Engineer: A tyrosine sits among charged side chains on a helix of our target, the ribonuclease P protein component. The binder is an antibody Fv.

The target sequence is: MKKQYRVKKSEEIEKIIKEKNYKSNPYLTLYKRNNTETGHFRYAISVGKKIGNAVERNRIKRLITAVIDNLSIDLDSSTDVFIIARVQIKELSYDELKKQLEYLFRKQKLIKGEKNG

The starting design is: VH: QVQLEQSGAEVKKPGSSVKVSCKASGPPLRNHLVSWVRQAPGQGLEWMGRINPLYGDTNYAQKFQGRVTFTADKSTATSYMELRSLKSEDTAVYYCARPGRGHEYFGLDVWGLGTTVTVSS VL: DIVMTQSPLSLPVIPGEPASISCRSSQSPPNPNIESSLDWYLQKPGQSPQLLIYLDFYRASGVPDRFSGSGSGTDFTLTISRVEAEDVGVYYCLQSHGDSPATFGGGTKLEIK

The predicted pose of the binder on its target:
């Protein structure tokens, strides 16, 4: 997924959080906000210092990014999301993280074209 | 791949305690939660609680709060369930269970064979 | 602790026919923003339980695609599109999540007529 699909500005991230539309499990918190102005899905990721050192935090950011890139064609184009890693995420492999993120996206109704689930 | 080896059957008197062990073997373990589940004769499954073997934090079902203690020893990959003040109603098969490793799911897909605990006078 | 109620308690089925097992929780989670997951397990006679479905809908490795999970909120269903003789046993749902205690349903015994 290209860099233009990132929400980078703090004030935009604050708008997502202030909607208080989120789902959470032990690994992740996923906020969403409707946004019809961009014409495509956008996201931001937070991996706090409690997760680990800079190397570990960057590894987790890369894993989350890879999962989103894998799911991106199926995601709702009218949505901004903010993804917050929680400490147990360190225990997850790529495939485990993919299932946990996919599950939260489905619970937030972010998977477009989903009819059989 | 991962296997859970449980300690042998036990016969106990009412009022005593029992401690069941659950040793993980096979490929390197991940730090997933270990759950304890029991099944009285002819009855359904009953969730007792779970432990995080890495950090030692526990979550117990309300029914067992105050009577059960879970512990874990990372050096031996062994988890323990101790149930105190035993009653005849505690006669059951006691299972340990946990998620698998690798690309696998978060459900309890690896189960021990169970430890039969009989509480009788 | 949340109570999970399964129905039916006993389910006699002709091989090749579909089957459905229902699982309902007694209450919504205290915090609706914290997700709990529902698993389905099969215990065949004389065996330890085995995982069929996790996270509401995902099949465990090696589970045939005739098994599917569905549901939302407090109501969940396990569907077997075509029952086979090997499917005999007792089915249990398990709700589990985060800091709350998990609970099993009471079980549904599937039998071949």
């Amino acid at each position: 997924m290209k860099k233009q699909y990132r929400v980078k500005k703090s004030e935009e991230i604050e708008k997502i959080i202030k909607e208080k539309n989120y789902k959470s499990n032990p690994y992740l918190t996923l906020y969403k906000r409707n946004n019809t102005e961009t014409g495509h899905f956008r996201y931001a990721i937070s991996v706090g210092k409690k997760i680990g050192n800079a190397v570990e935090r960057n590894r987790i950011k890369r894993l989350i990014t890879a999962v989103i890139d894998n799911l991106s064609i199926d995601l709702d184009s009218s949505t901004d999301v903010f993804i917050i890693a929680r400490v147990q995420i360190k225990e997850l492999s790529y495939d485990e993280l993919k299932k946990q993120l996919e599950y939260l996206f489905r619970k937030q109704k972010l998977i477009k074209g989903e009819k059989n689930g | 791949q991962v296997q859970l080896e449980q300690s042998g059957a036990e016969v106990k008197k009412p009022g005593s305690s029992v401690k069941v062990s659950c040793k993980a073997s096979g490929p390197p373990l991940r730090n997933h939660l270990v759950s304890w589940v029991r099944q009285a004769p002819g009855q359904g499954l009953e969730w007792m609680g779970r432990i995080n073997p890495l950090y030692g934090d526990t979550n117990y079902a309300q029914k067992f709060q105050g009577r059960v203690t879970f512990t874990a020893d990372k050096s031996t990959a062994t988890s323990y369930m101790e149930l105190r003040s035993l009653k005849s109603e505690d006669t059951a098969v006691y299972y340990c269970a946990r998620p698998g490793r690798g690309h696998e799911y978060f459900g309890l897909d690896v189960w021990g064979l169970g430890t039969t605990v009989t509480v009788s006078s | 602790d949340i109570v999970m109620t399964q129905s039916p308690l006993s389910l006699p089925v002709i091989p090749g026919e579909p089957a459905s097992i229902s699982c309902r929780s007694s209450q919504s989670p205290p915090n609706p923003n914290i997700e709990s997951s529902l698993d389905w397990y099969l215990q065949k006679p004389g065996q330890s339980p085995q995982l069929l479905i996790y996270l509401d809908f995902y099949r465990a490795s090696g589970v045939p695609d005739r098994f599917s999970g569905s549901g939302s909120g407090t109501d969940f269903t396990l569907t077997i599109s075509r029952v086979e003789a090997e499917d005999v046993g007792v089915y249990y749902c398990l709700q589990s999540h985060g800091d709350s205690p998990a609970t099993f349903g009471g079980g549904t015994k599937l039998e071949i007529k």

How does the antibody meet that tyrosine?

Analyst: Light-chain Leu55, Asp56 and Phe57, in CDR-L2, gather around it at target position 103. CDR-L1 runs along the target's Tyr22 to Ser24 strand, and heavy-chain Phe106 rests near target Leu92. Numbering is sequential along each chain, without an antibody scheme. All structures and outcomes here are computed, not measured.

Engineer: Will light-chain F57D let the binder engage the target more strongly?

Analyst: No, far less strongly, by prediction. Phe57 lies against target Tyr103 and Arg106, and the variant has no reliable pose. Aspartate could pair with arginine, but losing the ring probably costs more. The starting design stays as our template, the best design so far.

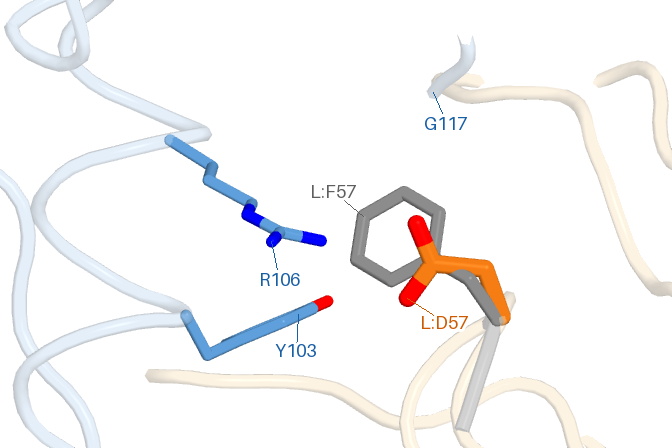
Light-chain F57D is laid onto the earlier pose, with the old side chain gray, the new one orange, and target residues including Tyr103 and Arg106 blue. Throughout, dashed lines are the polar contacts of just the one model drawn; the discussion ignores those that don't recur across predictions.

Engineer: Say whether heavy-chain R30G and F106L with light-chain P32I raise binding.

Analyst: They don't; they lower predicted binding. In the template, heavy-chain Phe106 covers target Leu92, Glu96 and Gln100, heavy-chain Arg30 grazes Glu91, and light-chain Pro32 has a backbone hydrogen bond to Lys23. Leucine may cover that patch less well, but the variant's placement is uncertain and no substitution is isolated.

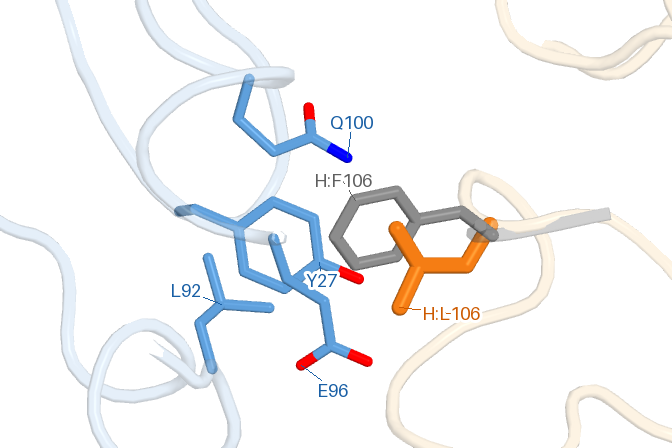
Heavy-chain F106L is shown with target Tyr27, Leu92, Glu96 and Gln100.

Engineer: Describe the binding consequence of light-chain Y58F.

Analyst: Decline, as modelled. Tyr58 in CDR-L2 leans on target Lys99 and hydrogen-bonds to Glu102. Phenylalanine lacks the hydroxyl, and no dependable pose emerges, so that bond seems useful in this template.

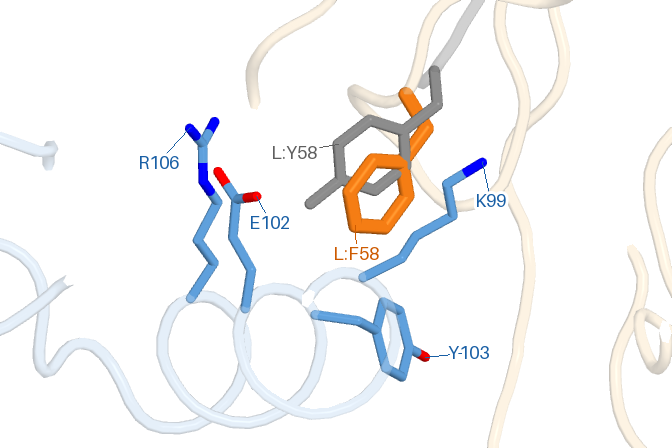
Light-chain Y58F is shown with target Lys99, Glu102, Tyr103 and Arg106.

Engineer: Does light-chain F57Y make this a better or a worse binder?

Analyst: A worse binder, the prediction says. The position facing target Tyr103 and Arg106 stays aromatic, yet the complex cannot be placed with confidence. Perhaps the added hydroxyl is hard to accommodate.

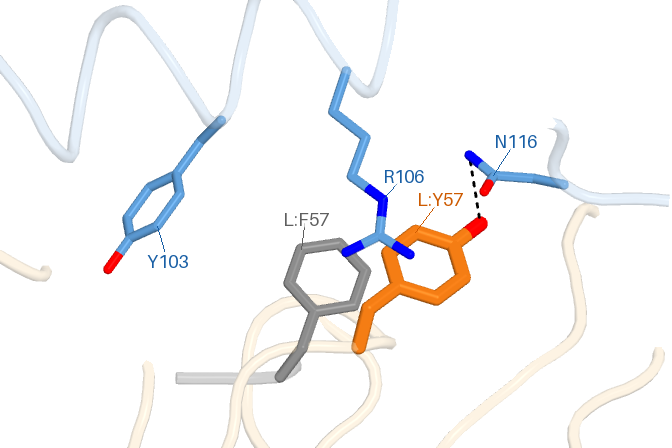
Light-chain F57Y appears beside target Tyr103 and Arg106.

Engineer: Do light-chain S36N, Y54N and G98P hurt binding?

Analyst: Yes, they are predicted to hurt it. Ser36 in CDR-L1 has a backbone hydrogen bond to target Tyr103, framework Tyr54 meets target Lys99, and Gly98 in CDR-L3 has no lasting contact. Without a trustworthy new pose, lost ring packing and altered loop shape both remain possible causes.

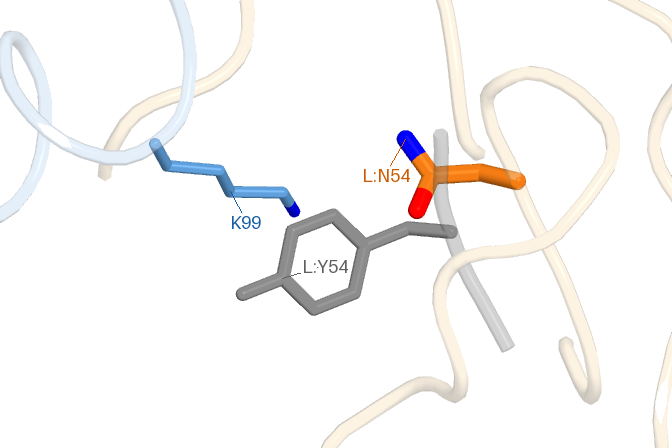
Light-chain Y54N appears beside target Lys99.

Engineer: Quick question: does light-chain I34V make it bind better?

Analyst: No, it is expected to bind worse. Ile34 in CDR-L1 only brushes target Ser24, and the shorter valine yields no clear pose. So faint a contact doesn't explain the decline.

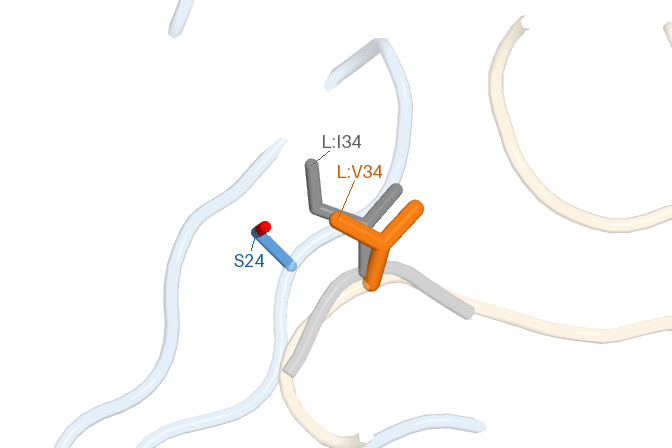
Light-chain I34V is drawn with target Ser24.

Engineer: Will heavy-chain Y105L with light-chain S36V and Y58F engage the target more strongly?

Analyst: Yes, more strongly in the prediction, and this becomes the template. In CDR-H3, Leu105 reaches target Glu96, where tyrosine had no consistent contact. Light-chain Val36 keeps the backbone bond to target Tyr103. Light-chain Phe58 stays on target Lys99 and trades its Glu102 hydrogen bond for packing.

Elsewhere, light-chain Phe57 gains target Lys107, while light-chain Pro32 and Asp56 lose their hydrogen bonds to Lys23 and Tyr103. Since Y58F alone is unfavorable, its companions presumably outweigh its cost or change its setting.

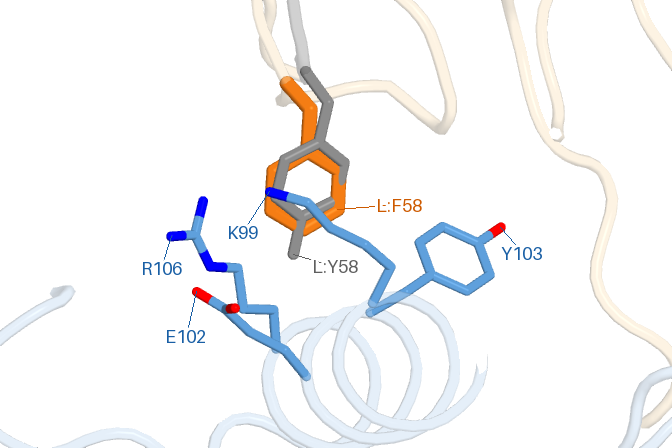
Light-chain Y58F is drawn among target Lys99, Glu102, Tyr103 and Arg106.

Engineer: Say whether heavy-chain R30Y and F106Y with light-chain V36Y raise binding.

Analyst: They don't; computed binding falls sharply. In this template, heavy-chain Arg30 forms a salt bridge with target Glu96, heavy-chain Phe106 nestles among Tyr27, Leu92, Glu96 and Gln100, and light-chain Val36 bonds to Tyr103. The variant has no settled pose. Lost charge pairing or crowding by the tyrosines could be responsible.

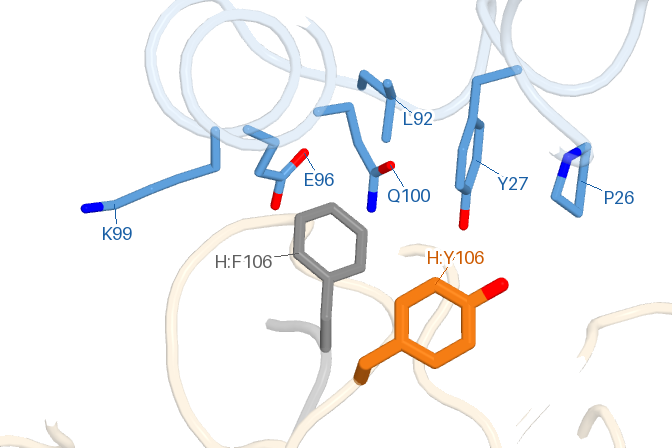
Heavy-chain F106Y is laid onto the earlier pose near target Tyr27, Leu92, Glu96 and Gln100.

Engineer: What follows from heavy-chain R101P, H103P and L108M?

Analyst: Improvement, as predicted, and all three carry forward. None of these CDR-H3 positions holds a steady contact beforehand. Now Pro103 sits against target Asp95, Glu96 and Lys99, while the other two still make none.

Heavy-chain Leu105 gains target Tyr27 and Leu92, and heavy-chain Arg30 gains Ser93, as heavy-chain Phe106 leaves Tyr27, Glu96 and Gln100. Prolines restrict the backbone and may favor a better-fitting loop, though the credit belongs to the set.

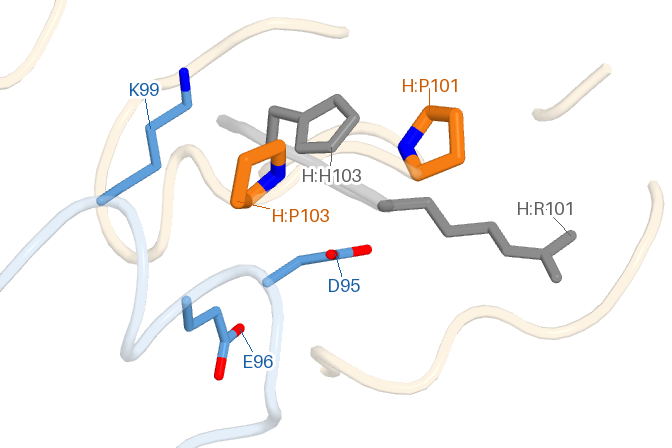
Heavy-chain H103P and R101P are shown with target Asp95, Glu96 and Lys99.

Engineer: Do heavy-chain N31I and light-chain L55T and D56E give a better or a worse binder?

Analyst: A much worse binder, by prediction. Light-chain Leu55 spans target Lys99, Gln100 and Tyr103, whereas threonine reaches only Tyr103. Light-chain Glu56 keeps the salt bridge to target Lys107 and adds a hydrogen bond to Tyr103, and heavy-chain Ile31 firms up a faint contact with Glu96. Those gains apparently cannot offset the reduced packing and a lost backbone bond between light-chain Gly71 and target Lys107.

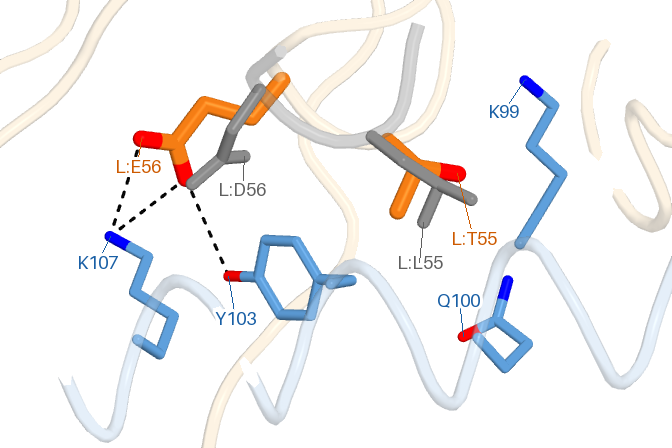
Light-chain D56E and L55T are shown with target Lys99, Gln100, Tyr103 and Lys107.

Engineer: Does heavy-chain L105I with light-chain L55I and D56E hurt binding?

Analyst: Yes, modelled binding suffers badly. Heavy-chain Ile105 meets target Glu96 instead of Tyr27 and Leu92. Light-chain Ile55 retains only target Tyr103, while Glu56 preserves the aspartate's contacts. Isoleucine branches closer to the backbone than leucine, so shape may matter as much as hydrophobicity, although the substitutions aren't separated.

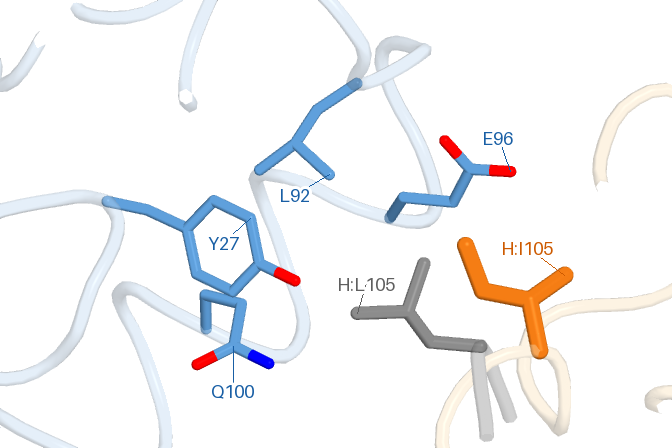
Heavy-chain L105I appears with target Tyr27, Leu92, Glu96 and Gln100.

Engineer: Do light-chain V36Y, Y54I and F58Y make it bind better?

Analyst: No, it is predicted to bind far worse. Tyr58 regains the hydrogen bond to target Glu102 but stops packing against Glu102 and Tyr103. Tyr36 makes a backbone bond to target Tyr103, which valine only skims in this template, and position 54 stays marginal to Lys99.

Light-chain Asn31 loses its bond to target Tyr22, and light-chain Glu35 loses both its Ser24 backbone pairing and its Tyr103 contact. The bulk at position 36 may be displacing CDR-L1.

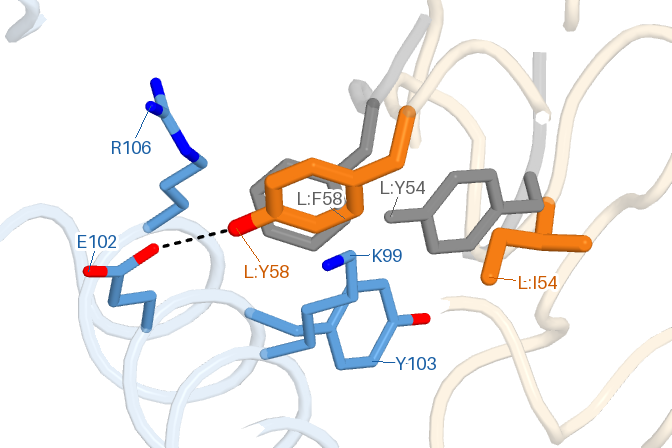
Light-chain F58Y and Y54I appear with target Lys99, Glu102, Tyr103 and Arg106.

Engineer: Will heavy-chain R30Q and P103E with light-chain F57W strengthen engagement?

Analyst: No, the computed engagement is weaker. Heavy-chain Gln30 gives up arginine's hold on target Glu91, Ser93 and Glu96. Heavy-chain Glu103 only grazes target Asp95 and Glu96, plausibly repelled by their like charge. Light-chain Trp57 keeps phenylalanine's partners. New heavy-chain hydrogen bonds form elsewhere, but heavy-chain Leu105 leaves target Tyr27 and Leu92.

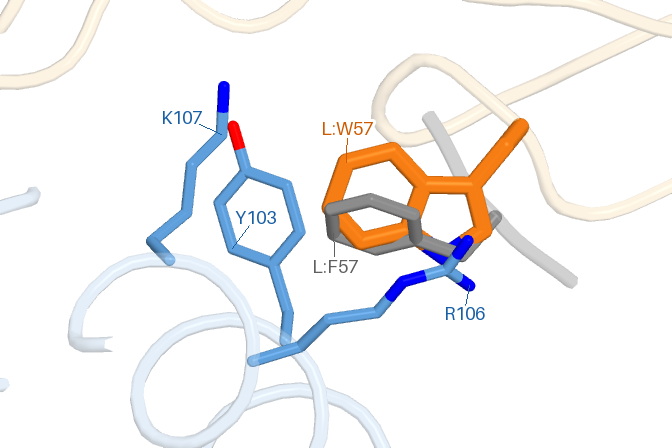
Light-chain F57W is drawn with target Tyr103, Arg106 and Lys107.

Engineer: Say whether light-chain N31D raises binding.

Analyst: It does in the prediction, and it joins the template. This CDR-L1 position loses its hydrogen bond to target Tyr22 and has no stable contact afterward. Light-chain Val36 recovers its backbone bond to target Tyr103, while light-chain Glu35 loses a salt bridge to Lys107. The contacts don't clearly explain the gain; negative charge may suit this lysine-rich target.

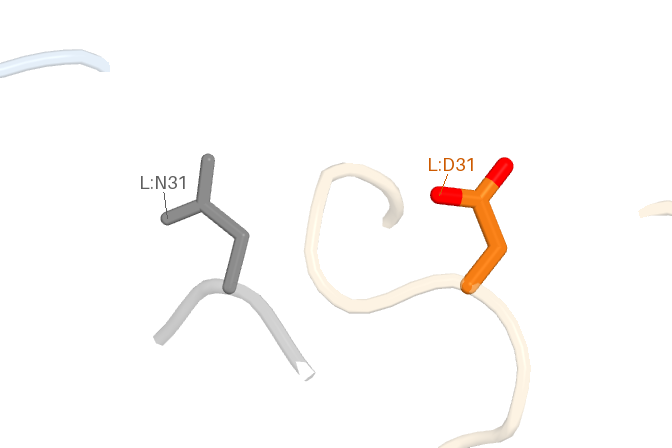
Light-chain N31D is shown with the old binder laid onto the new pose and no target residue close enough to draw.

Engineer: Give me a verdict on heavy-chain Y55S with light-chain I34L and S96R.

Analyst: Improvement, as computed, making this the template. Light-chain Leu34 lies against target Ser24 and Asn25, just as isoleucine does. The other positions, in CDR-H2 and CDR-L3, have no persistent contact before or after. Light-chain Phe58 gains target Arg106, which suggests an indirect adjustment that this round cannot assign to one substitution.

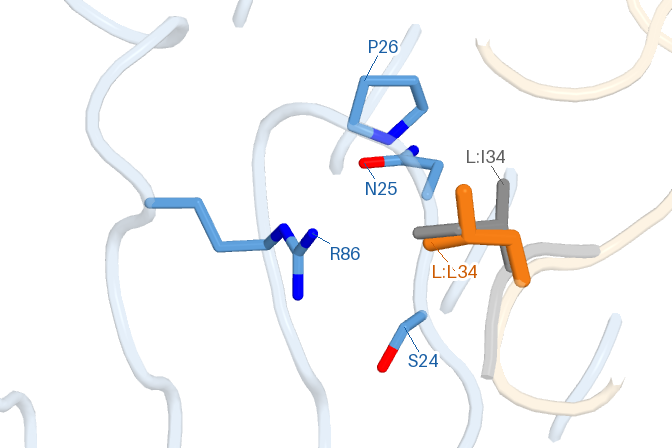
Light-chain I34L is drawn with target Ser24, Asn25, Pro26 and Arg86.

Engineer: Do light-chain L34T, L55F and D56E make a better or a worse binder?

Analyst: A worse binder, as modelled. Thr34 only skims the target strand, Phe55 loses leucine's contact with target Lys99, and Glu56 keeps the Lys107 salt bridge but leaves Tyr103. Heavy-chain Leu105 shifts from target Leu92 toward Glu96 and Gln100, and light-chain Asn33 loses its Tyr22 bond. Together the substitutions seem to loosen the fit.

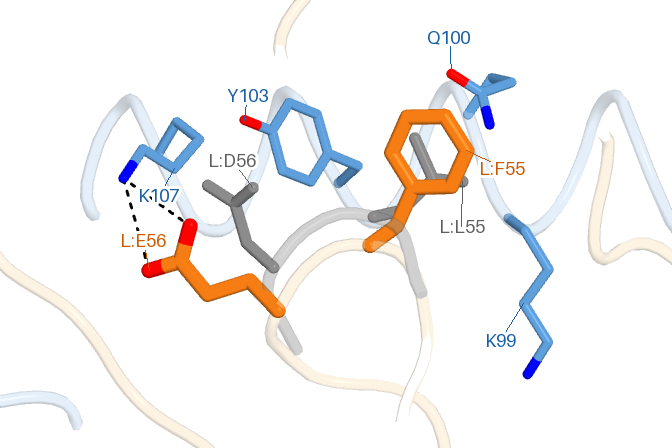
Light-chain L55F and D56E appear with target Lys99, Gln100, Tyr103 and Lys107.

Engineer: Which design comes out best?

Analyst: The template from round fifteen, predicted to bind far better than the start, with a confidently modelled interface. It carries heavy-chain Y55S, R101P, H103P, Y105L and L108M, and light-chain N31D, I34L, S36V, Y58F and S96R.

Its sequence is: VH: QVQLEQSGAEVKKPGSSVKVSCKASGPPLRNHLVSWVRQAPGQGLEWMGRINPLSGDTNYAQKFQGRVTFTADKSTATSYMELRSLKSEDTAVYYCARPGPGPELFGMDVWGLGTTVTVSS VL: DIVMTQSPLSLPVIPGEPASISCRSSQSPPDPNLEVSLDWYLQKPGQSPQLLIYLDFFRASGVPDRFSGSGSGTDFTLTISRVEAEDVGVYYCLQRHGDSPATFGGGTKLEIK

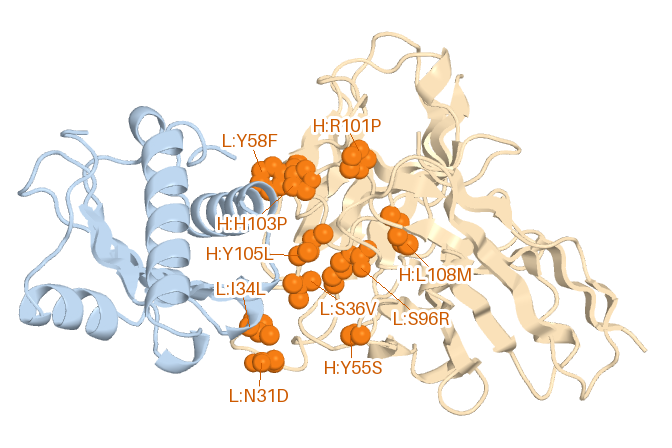
The whole final complex shows the target in pale blue, the binder in pale orange, and side chains that differ from the start as orange spheres.

Engineer: What does this target want from a binder?

Analyst: The predictions favor nonpolar packing around target Tyr103 and the long side chains beside it, supplied by light-chain Leu55, Phe57 and Phe58, with light-chain Asp56 pairing with target Lys107. Phe58 is favored only in combination with other substitutions. Light-chain Asn33, Leu34 and Glu35 hold the target strand through hydrogen bonds and packing, while the compact Val36 makes a backbone bond to Tyr103.

On the heavy chain, they favor positive Arg30 at target Glu96, uncharged Pro103 against the helix, and hydrophobic Leu105 on target Tyr27 and Leu92.

They disfavor aspartate or tyrosine at light-chain 57 and valine at light-chain 34, each tried alone on the starting design. The other warnings come from grouped substitutions and are less certain: avoid replacing heavy-chain Arg30 or light-chain Leu55, lengthening light-chain Asp56, or placing tyrosine at light-chain 36, glutamate at heavy-chain 103 or isoleucine at heavy-chain 105. Extra hydrogen bonds do not reliably make up for lost packing in these predictions.